The binder covers a face of a bacterial DUF1214 domain-containing protein where β-strands present aliphatic, aromatic and small polar side chains along with an arginine. Loops and a helical segment complete the site.

Target sequence: MPSLFGTGVFPATTRDADGKFLDGAHTYKLNLPANVPAALFWSVTAYDNLTASGLDNGQPFPSLNQRDKPAQNSDGSTDLYFGPESPGTGKNWIRTVPGKGFLVIVRLYGPKQAFFDQRWKQRDLIRP

The binder is a nanobody (VHH) that starts as: QVQLQESGGGLVQAGGSLRLSCAASGSDFRILEMGWYRQAPGKQRELVAVISSGGTIYADSVKGRFTISRDNAKNTVYLQMDSLRPEDTAVYYCNALVFGISLGDYWGQGTQVTVSS

Predicted structure:
Amino acid sequence: MPSLFGTGVFPATTRDADGKFLDGAHTYKLNLPANVPAALFWSVTAYDNLTASGLDNGQPFPSLNQRDKPAQNSDGSTDLYFGPESPGTGKNWIRTVPGKGFLVIVRLYGPKQAFFDQRWKQRDLIRP
Amino acid sequence: QVQLQESGGGLVQAGGSLRLSCAASGSDFRILEMGWYRQAPGKQRELVAVISSGGTIYADSVKGRFTISRDNAKNTVYLQMDSLRPEDTAVYYCNALVFGISLGDYWGQGTQVTVSS
Repeated sequence: MPSLFGTGVFPATTRDADGKFLDGAHTYKLNLPANVPAALFWSVTAYDNLTASGLDNGQPFPSLNQRDKPAQNSDGSTDLYFGPESPGTGKNWIRTVPGKGFLVIVRLYGPKQAFFDQRWKQRDLIRP
Repeated sequence: QVQLQESGGGLVQAGGSLRLSCAASGSDFRILEMGWYRQAPGKQRELVAVISSGGTIYADSVKGRFTISRDNAKNTVYLQMDSLRPEDTAVYYCNALVFGISLGDYWGQGTQVTVSS
């Protein structure tokens, strides 16, 4: 049953676009298309895939949310990078830990009809 | 297979404090996030606070007055509500994002908080 009480969640992403498990030693990119169907905000979080705990990665929060005003592309989409090293100044980054697999969860706060109708879809994580 | 049990609601005078609790029970589950939402009469449900291993998020209307915390050993989330105002009057709902056989949202039945002026 869709959540009518203010949240929506996409299935946990454990594999990249090639079907391989997400590996903390590699760099991945997630593109969130423009017009994410969240009336309040969205969040993206990386979890350790063995413990389901947030990655203990030396960053204060292993997540990024819309209220942090992440960098956006000119078409309104947002690129988020996952990897053990920074993708560069001004890019959105969630640090991963070499030797640890992880999973990614996209969550919508105040989900709109496009979420329930599956008209807006999360893209695969890719190796850039 | 996850059940959420809220407690700690009630009547309090403005300026007072309350502590809400929400305990998760069940088997073979991992809680990824827990949070509190509220719904005042005639209004839409709104976010109050969320806690995960990635940190905390608060609605602007409660920052500095409310504190969310978690006891992982008890699978319990708390909402400490200080400096309460009449506009905080609402039914408060616990939410948990749970990873088990599949990823799912679970909701409690709600607890009433009433702040008298």

All structures and outcomes here come from computational prediction, and none reflects a measured affinity. Numbering is sequential along each chain, with no antibody scheme. Every mutation is in the binder, and each variant is compared with the parent sequence, the best design so far.

## Variant 1: G54S/Y58N/L97E

Leu97 in CDR3 rests against target Val9 and Arg107. In CDR2, Gly54 grazes target Phe61, Pro62 and Ser63, and Tyr58 grazes target Arg67. The combination is predicted to be severely damaging. The model finds no reliable placement, possibly because a charge replaces leucine's nonpolar packing.

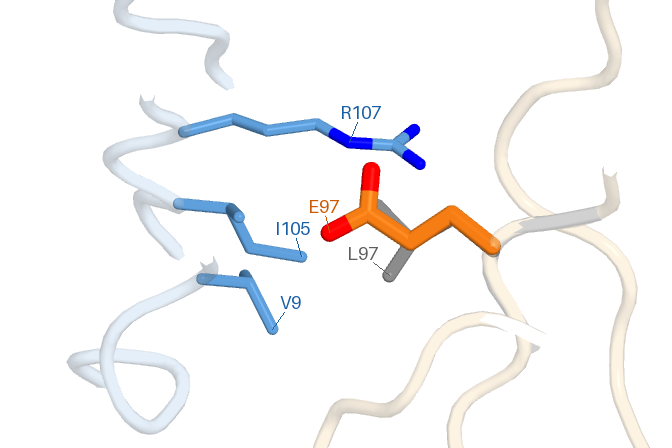
L97E is laid onto the parent pose near target Val9, Ile105 and Arg107, with the old side chain gray, the new one orange and target residues blue. Each close-up shows one of several predicted models, with close polar atoms joined by dashes; some don't hold up in repeat predictions, and the text doesn't count them.

## Variant 2: N95Q/L97Q

Both mutations fall in CDR3, where Asn95 hydrogen-bonds to target Arg107 and Leu97 lies against the same arginine. By the model, this variant is far less likely to bind, and its pose is uncertain. Glutamine may be too long at 95, too polar at 97, or both.

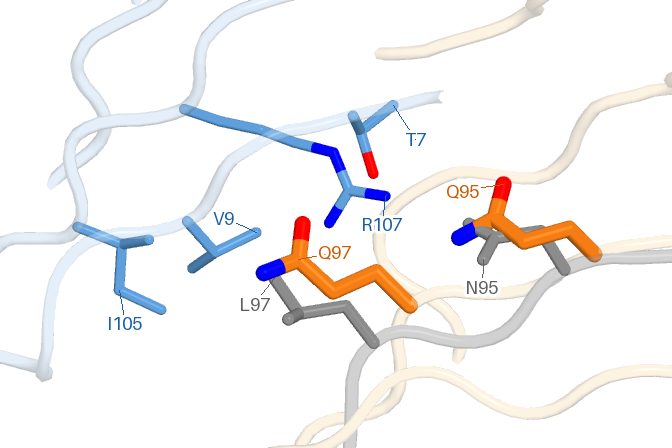
N95Q/L97Q is shown with target Thr7, Val9, Ile105 and Arg107.

## Variant 3: R30F/L97K/L103S

Arg30 in CDR1 contacts target Thr51 and Ala52, while binder Leu97 and Leu103 together cover target Val9, Ile105 and Arg107. Heavy damage is predicted, with no dependable pose. Losing both leucines plausibly strips the hydrophobic cover from this patch, though R30F may contribute.

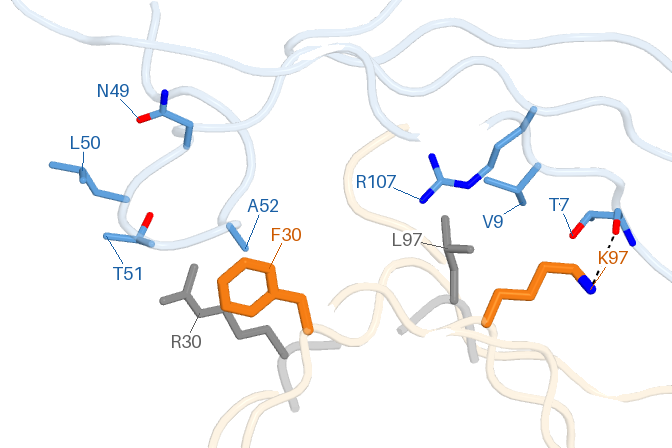
R30F and L97K appear with target Val9, Thr51, Ala52 and Arg107.

## Variant 4: I57T

Ile57 in CDR2 leans on the ring of target Phe41. This single mutation is predicted to be damaging. The new contacts cannot be read with confidence, but the smaller, more polar threonine probably covers the ring less well.

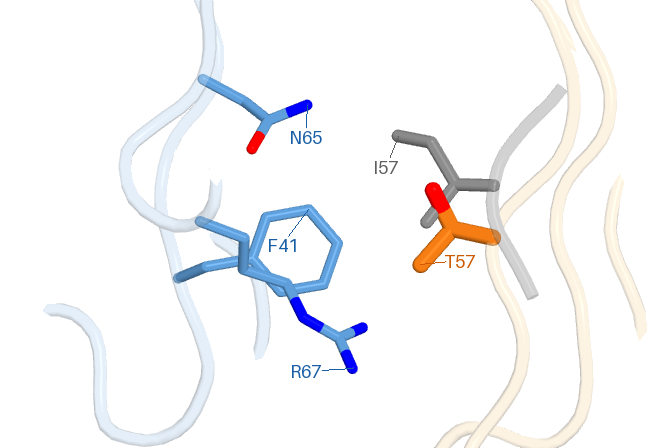
I57T is shown near target Phe41, Asn65 and Arg67.

## Variant 5: D105E

Asp105 in CDR3 hydrogen-bonds to target Thr7 and forms a salt bridge with target Arg107. Glutamate is predicted to be tolerated, with essentially no change, and is not carried forward. It keeps both interactions, suggesting that the site accepts a carboxylate at either length.

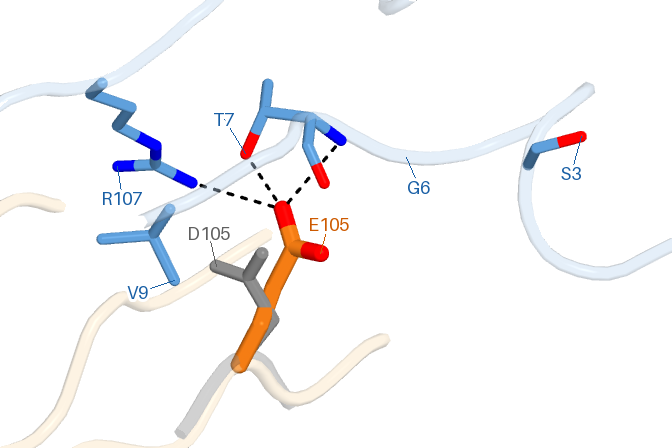
D105E appears with target Thr7, Val9 and Arg107.

## Variant 6: Y58I/L97S/L103Y

Binder Tyr58 only brushes target Arg67, whereas binder Leu97 and Leu103 both press on target Val9. The model makes binding much less likely and settles on no clear pose. Serine may leave a gap and tyrosine may crowd the patch, but their effects cannot be separated from each other or from Y58I.

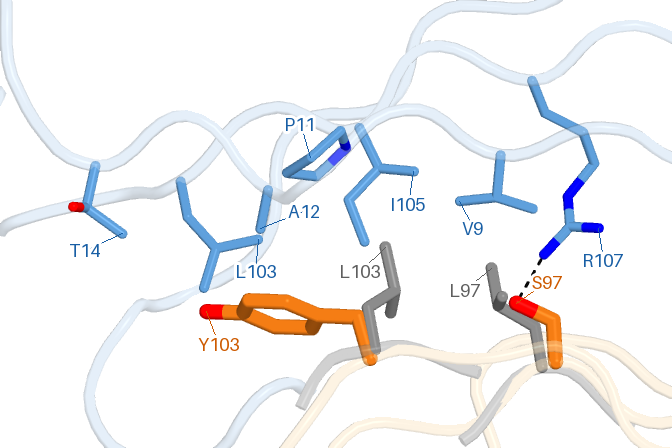
L97S and L103Y are drawn with target Val9, Ala12, Ile105 and Arg107.

## Variant 7: D28F/S52N/G55Y

Asp28 in CDR1 and Ser52 in CDR2 have no lasting target contact, and nearby Gly55 just reaches target Phe61. The set is predicted to be advantageous and becomes the parent sequence.

Binder Tyr55 now lies against target Phe61 and Ser63, and binder Asn52 hydrogen-bonds to target Tyr47. In CDR1, Phe28 stays unengaged, but Phe29 gains contact with target Thr51 and Ala52. Broader coverage probably helps, although no single mutation can take the credit.

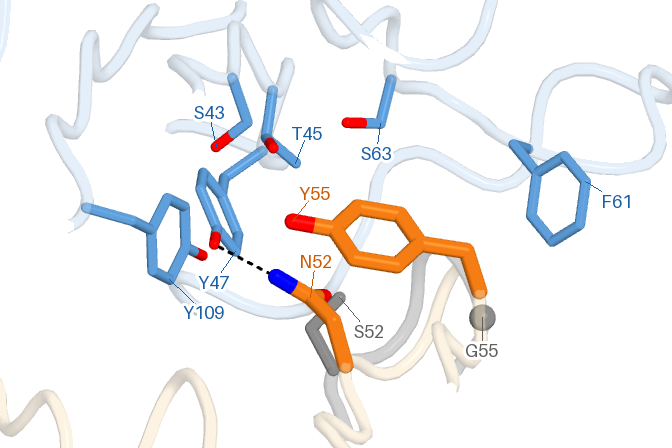
S52N and G55Y are shown with target Tyr47, Phe61, Ser63 and Tyr109.

## Variant 8: G54A

Gly54 in CDR2 skims target Pro60, Phe61 and Pro62. With alanine the design is more likely to bind, by the model, and the mutation is kept. The added methyl meets target Pro62, and binder Tyr55 gains packing against target Ser43. Alanine may fill a small space while steadying the loop.

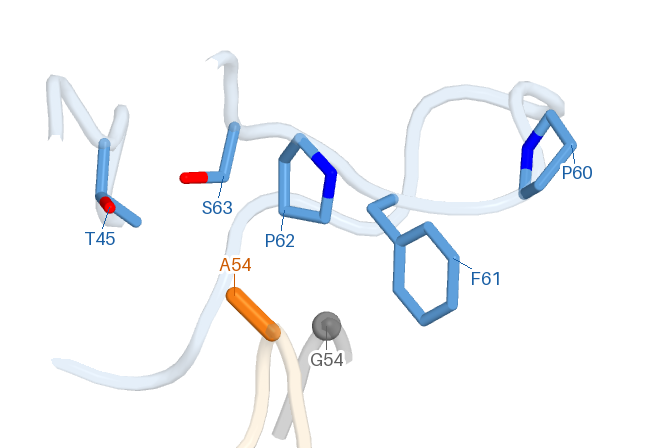
G54A appears beside target Pro60, Phe61 and Pro62.

## Variant 9: R30I/A54S/Y55G

Binder Arg30 hydrogen-bonds to the backbone of target Thr51, and binder Ala54 touches target Pro62. Binder Tyr55 hydrogen-bonds to target Ser43 and Tyr109. Replacing all three is predicted to be very damaging. No trustworthy pose emerges, but removing tyrosine's ring and hydroxyl is one likely cost.

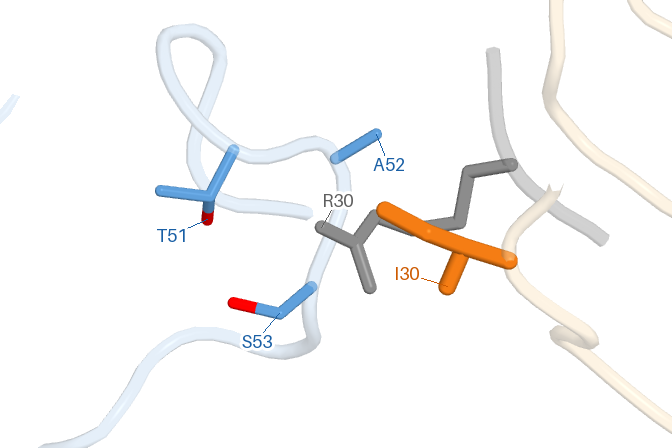
R30I is drawn with target Thr51, Ala52 and Ser53.

## Variant 10: L32F/S53A

Leu32 in CDR1 contacts target Tyr47 and Ala52, and Ser53 in CDR2 hydrogen-bonds to the backbone of target Gly54. The pair is predicted to be advantageous and joins the parent sequence.

In a shifted pose, binder Phe32 reaches target Tyr47, Leu103 and Ile105, binder Ala53 meets target Pro60, and binder Tyr55 settles against target Tyr109. The added packing seems to outweigh the loss of the serine's hydrogen bond and of binder Arg30's hold on target Thr51 and Ala52.

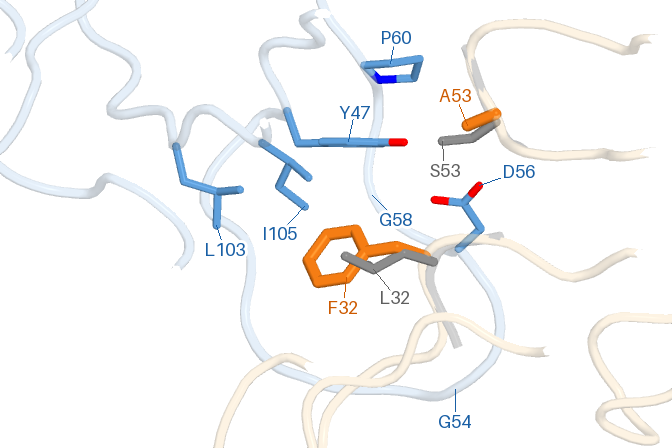
L32F/S53A is shown with target Tyr47, Pro60, Leu103 and Ile105.

## Variant 11: R30F/N52I/L97F

Binder Arg30 now pairs with target Asp56 and hydrogen-bonds to the backbone of target Asp48. Binder Asn52 only grazes target Tyr47 and Tyr109, and binder Leu97 remains on target Val9 and Arg107. This variant is far less likely to bind, by the model.

The pose moves, bringing binder Phe30 onto target Ala52 and extending binder Phe97 to target Ile105. These gains apparently cannot replace the salt bridge and binder Tyr55's lost contacts with target Ser43.

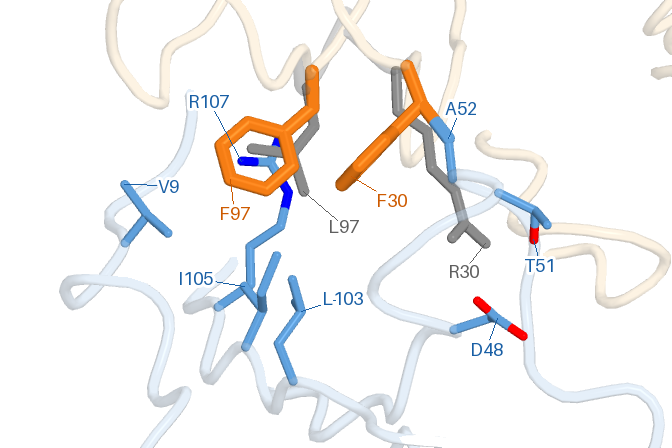
R30F and L97F appear with target Val9, Asp48, Ala52, Ile105 and Arg107.

## Variant 12: M34V/N52K/I57Q

Met34 in CDR1 makes no persistent contact, binder Asn52 lightly touches target Tyr47 and Tyr109, and binder Ile57 covers target Phe41. The prediction is strongly damaging.

Binder Lys52 hydrogen-bonds to target Thr45 and Ser63, and binder Gln57 to target Asn65. However, the pose shifts, and binder Phe29, Glu33 and Tyr37 each lose packing. The new polar contacts seem a poor exchange for the earlier fit.

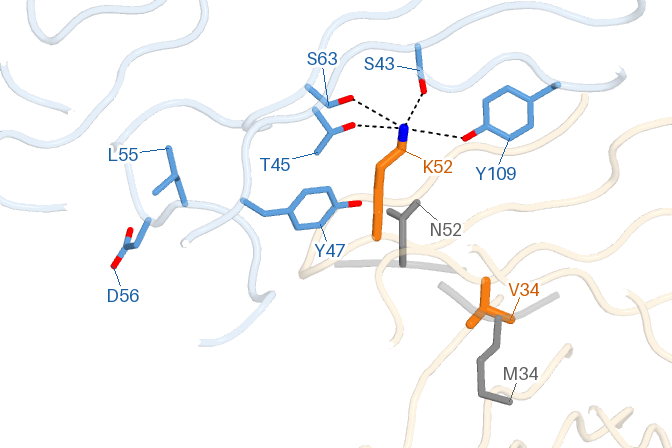
M34V and N52K are drawn with target Thr45, Tyr47, Ser63 and Tyr109.

## Variant 13: F32L/A53D/Y55K

Binder Phe32 spans target Tyr47, Leu103 and Ile105. In CDR2, Ala53 touches target Pro60, and Tyr55 engages target Ser43, Ser63 and Tyr109. Modelled binding becomes much less likely.

As the pose changes, binder Leu32 falls back to target Tyr47 and Ala52, while binder Asp53 and Lys55 both lie against target Phe61. Losing the two aromatic rings and tyrosine's hydrogen bonds probably loosens the fit to the strands.

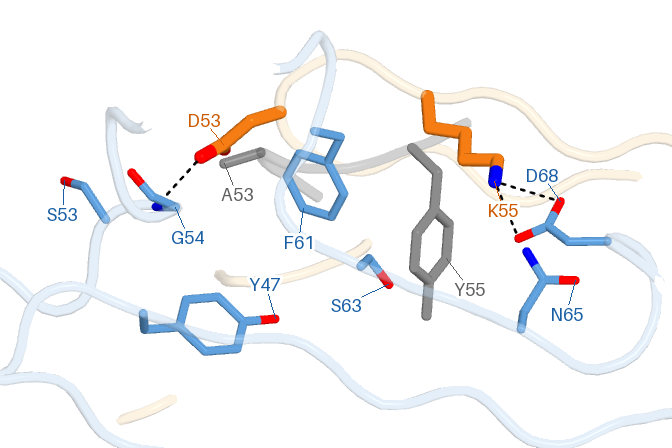
A53D and Y55K are shown near target Tyr47, Phe61 and Ser63.

## Variant 14: I31V/F32W/L97F

In CDR1, Ile31 brushes target Asp56, and Phe32 covers target Tyr47, Leu103 and Ile105. Binder Leu97 sits on target Val9 and Arg107. Together the mutations are predicted to be highly damaging.

Binder Trp32 contacts target Thr45 and hydrogen-bonds to target Tyr47 but leaves the aliphatic pair. Binder Phe97 misses target Val9, and binder Asn95 loses its bond to target Arg107. The larger rings may be what pushes the binder into a different pose.

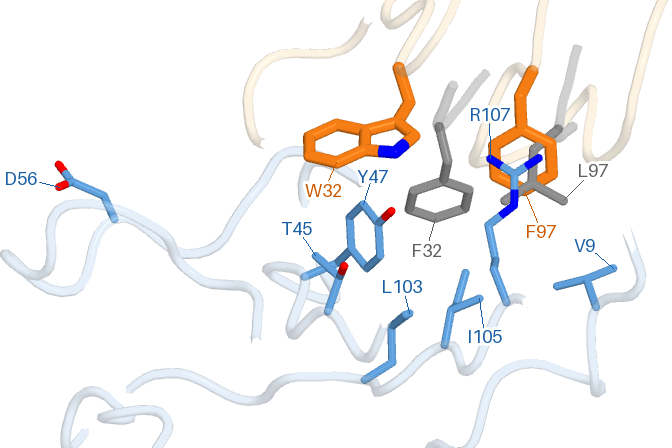
F32W and L97F appear with target Val9, Thr45, Tyr47 and Arg107.

## Variant 15: V50A/I57T

In CDR2, Val50 rests on target Tyr109 and Ile57 on target Phe41. By the model, the variant is far less likely to bind. Binder Ala50 has no stable contact, Thr57 scarcely reaches target Phe41, and binder Glu33 and Tyr55 lose packing against target Tyr109. The smaller side chains probably leave both target rings poorly covered.

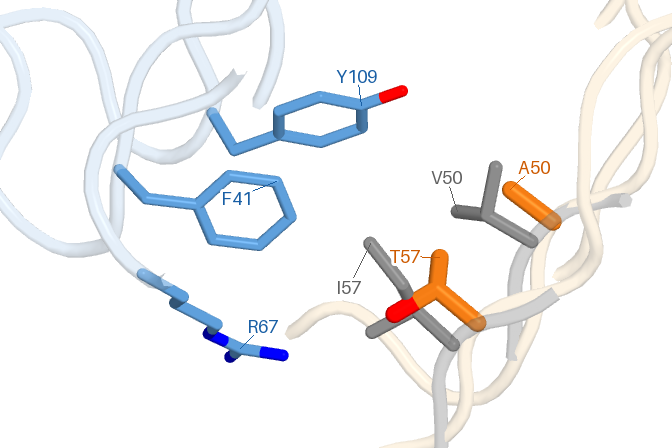
V50A/I57T is drawn with target Phe41, Arg67 and Tyr109.

## What the target wants

The best design is variant 10, which carries D28F/L32F/S52N/S53A/G54A/G55Y. It has a confidently predicted interface and, by the model, is far more likely to bind than the starting nanobody.

Final sequence: QVQLQESGGGLVQAGGSLRLSCAASGSFFRIFEMGWYRQAPGKQRELVAVINAAYTIYADSVKGRFTISRDNAKNTVYLQMDSLRPEDTAVYYCNALVFGISLGDYWGQGTQVTVSS

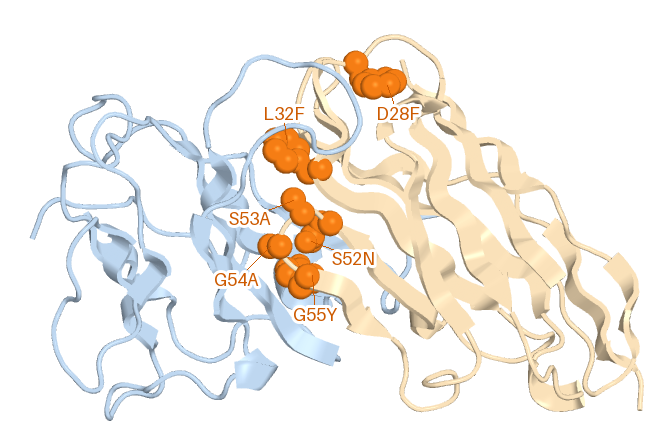
The final complex shows the target in pale blue and the binder in pale orange, with side chains that differ from the start as orange spheres.

The predictions favor close packing across the strands, with polar partners for target Arg107. Binder Glu33 and Asn95 supply these, along with either acid at 105. Binder leucines at 97 and 103 cover target Val9. Every replacement of Leu97, whether charged, polar or aromatic, fares badly, though always alongside other mutations.

Elsewhere on the binder, the model prefers phenylalanine at 32 against target Tyr47, Leu103 and Ile105, and tyrosine at 55 to pack and hydrogen-bond with target Ser43 and Tyr109. Alanines at 53 and 54 suit the target's proline-containing loop, binder Val50 and Ile57 cover target Tyr109 and Phe41, and binder Arg30 complements target Asp56. Among these preferences, only Ala54 over glycine and Ile57 over threonine rest on single mutations.

The predictions argue against shrinking the aliphatic contacts, adding bulk beyond binder Phe32 and Leu97, or trading established packing for charges and extra hydrogen bonds.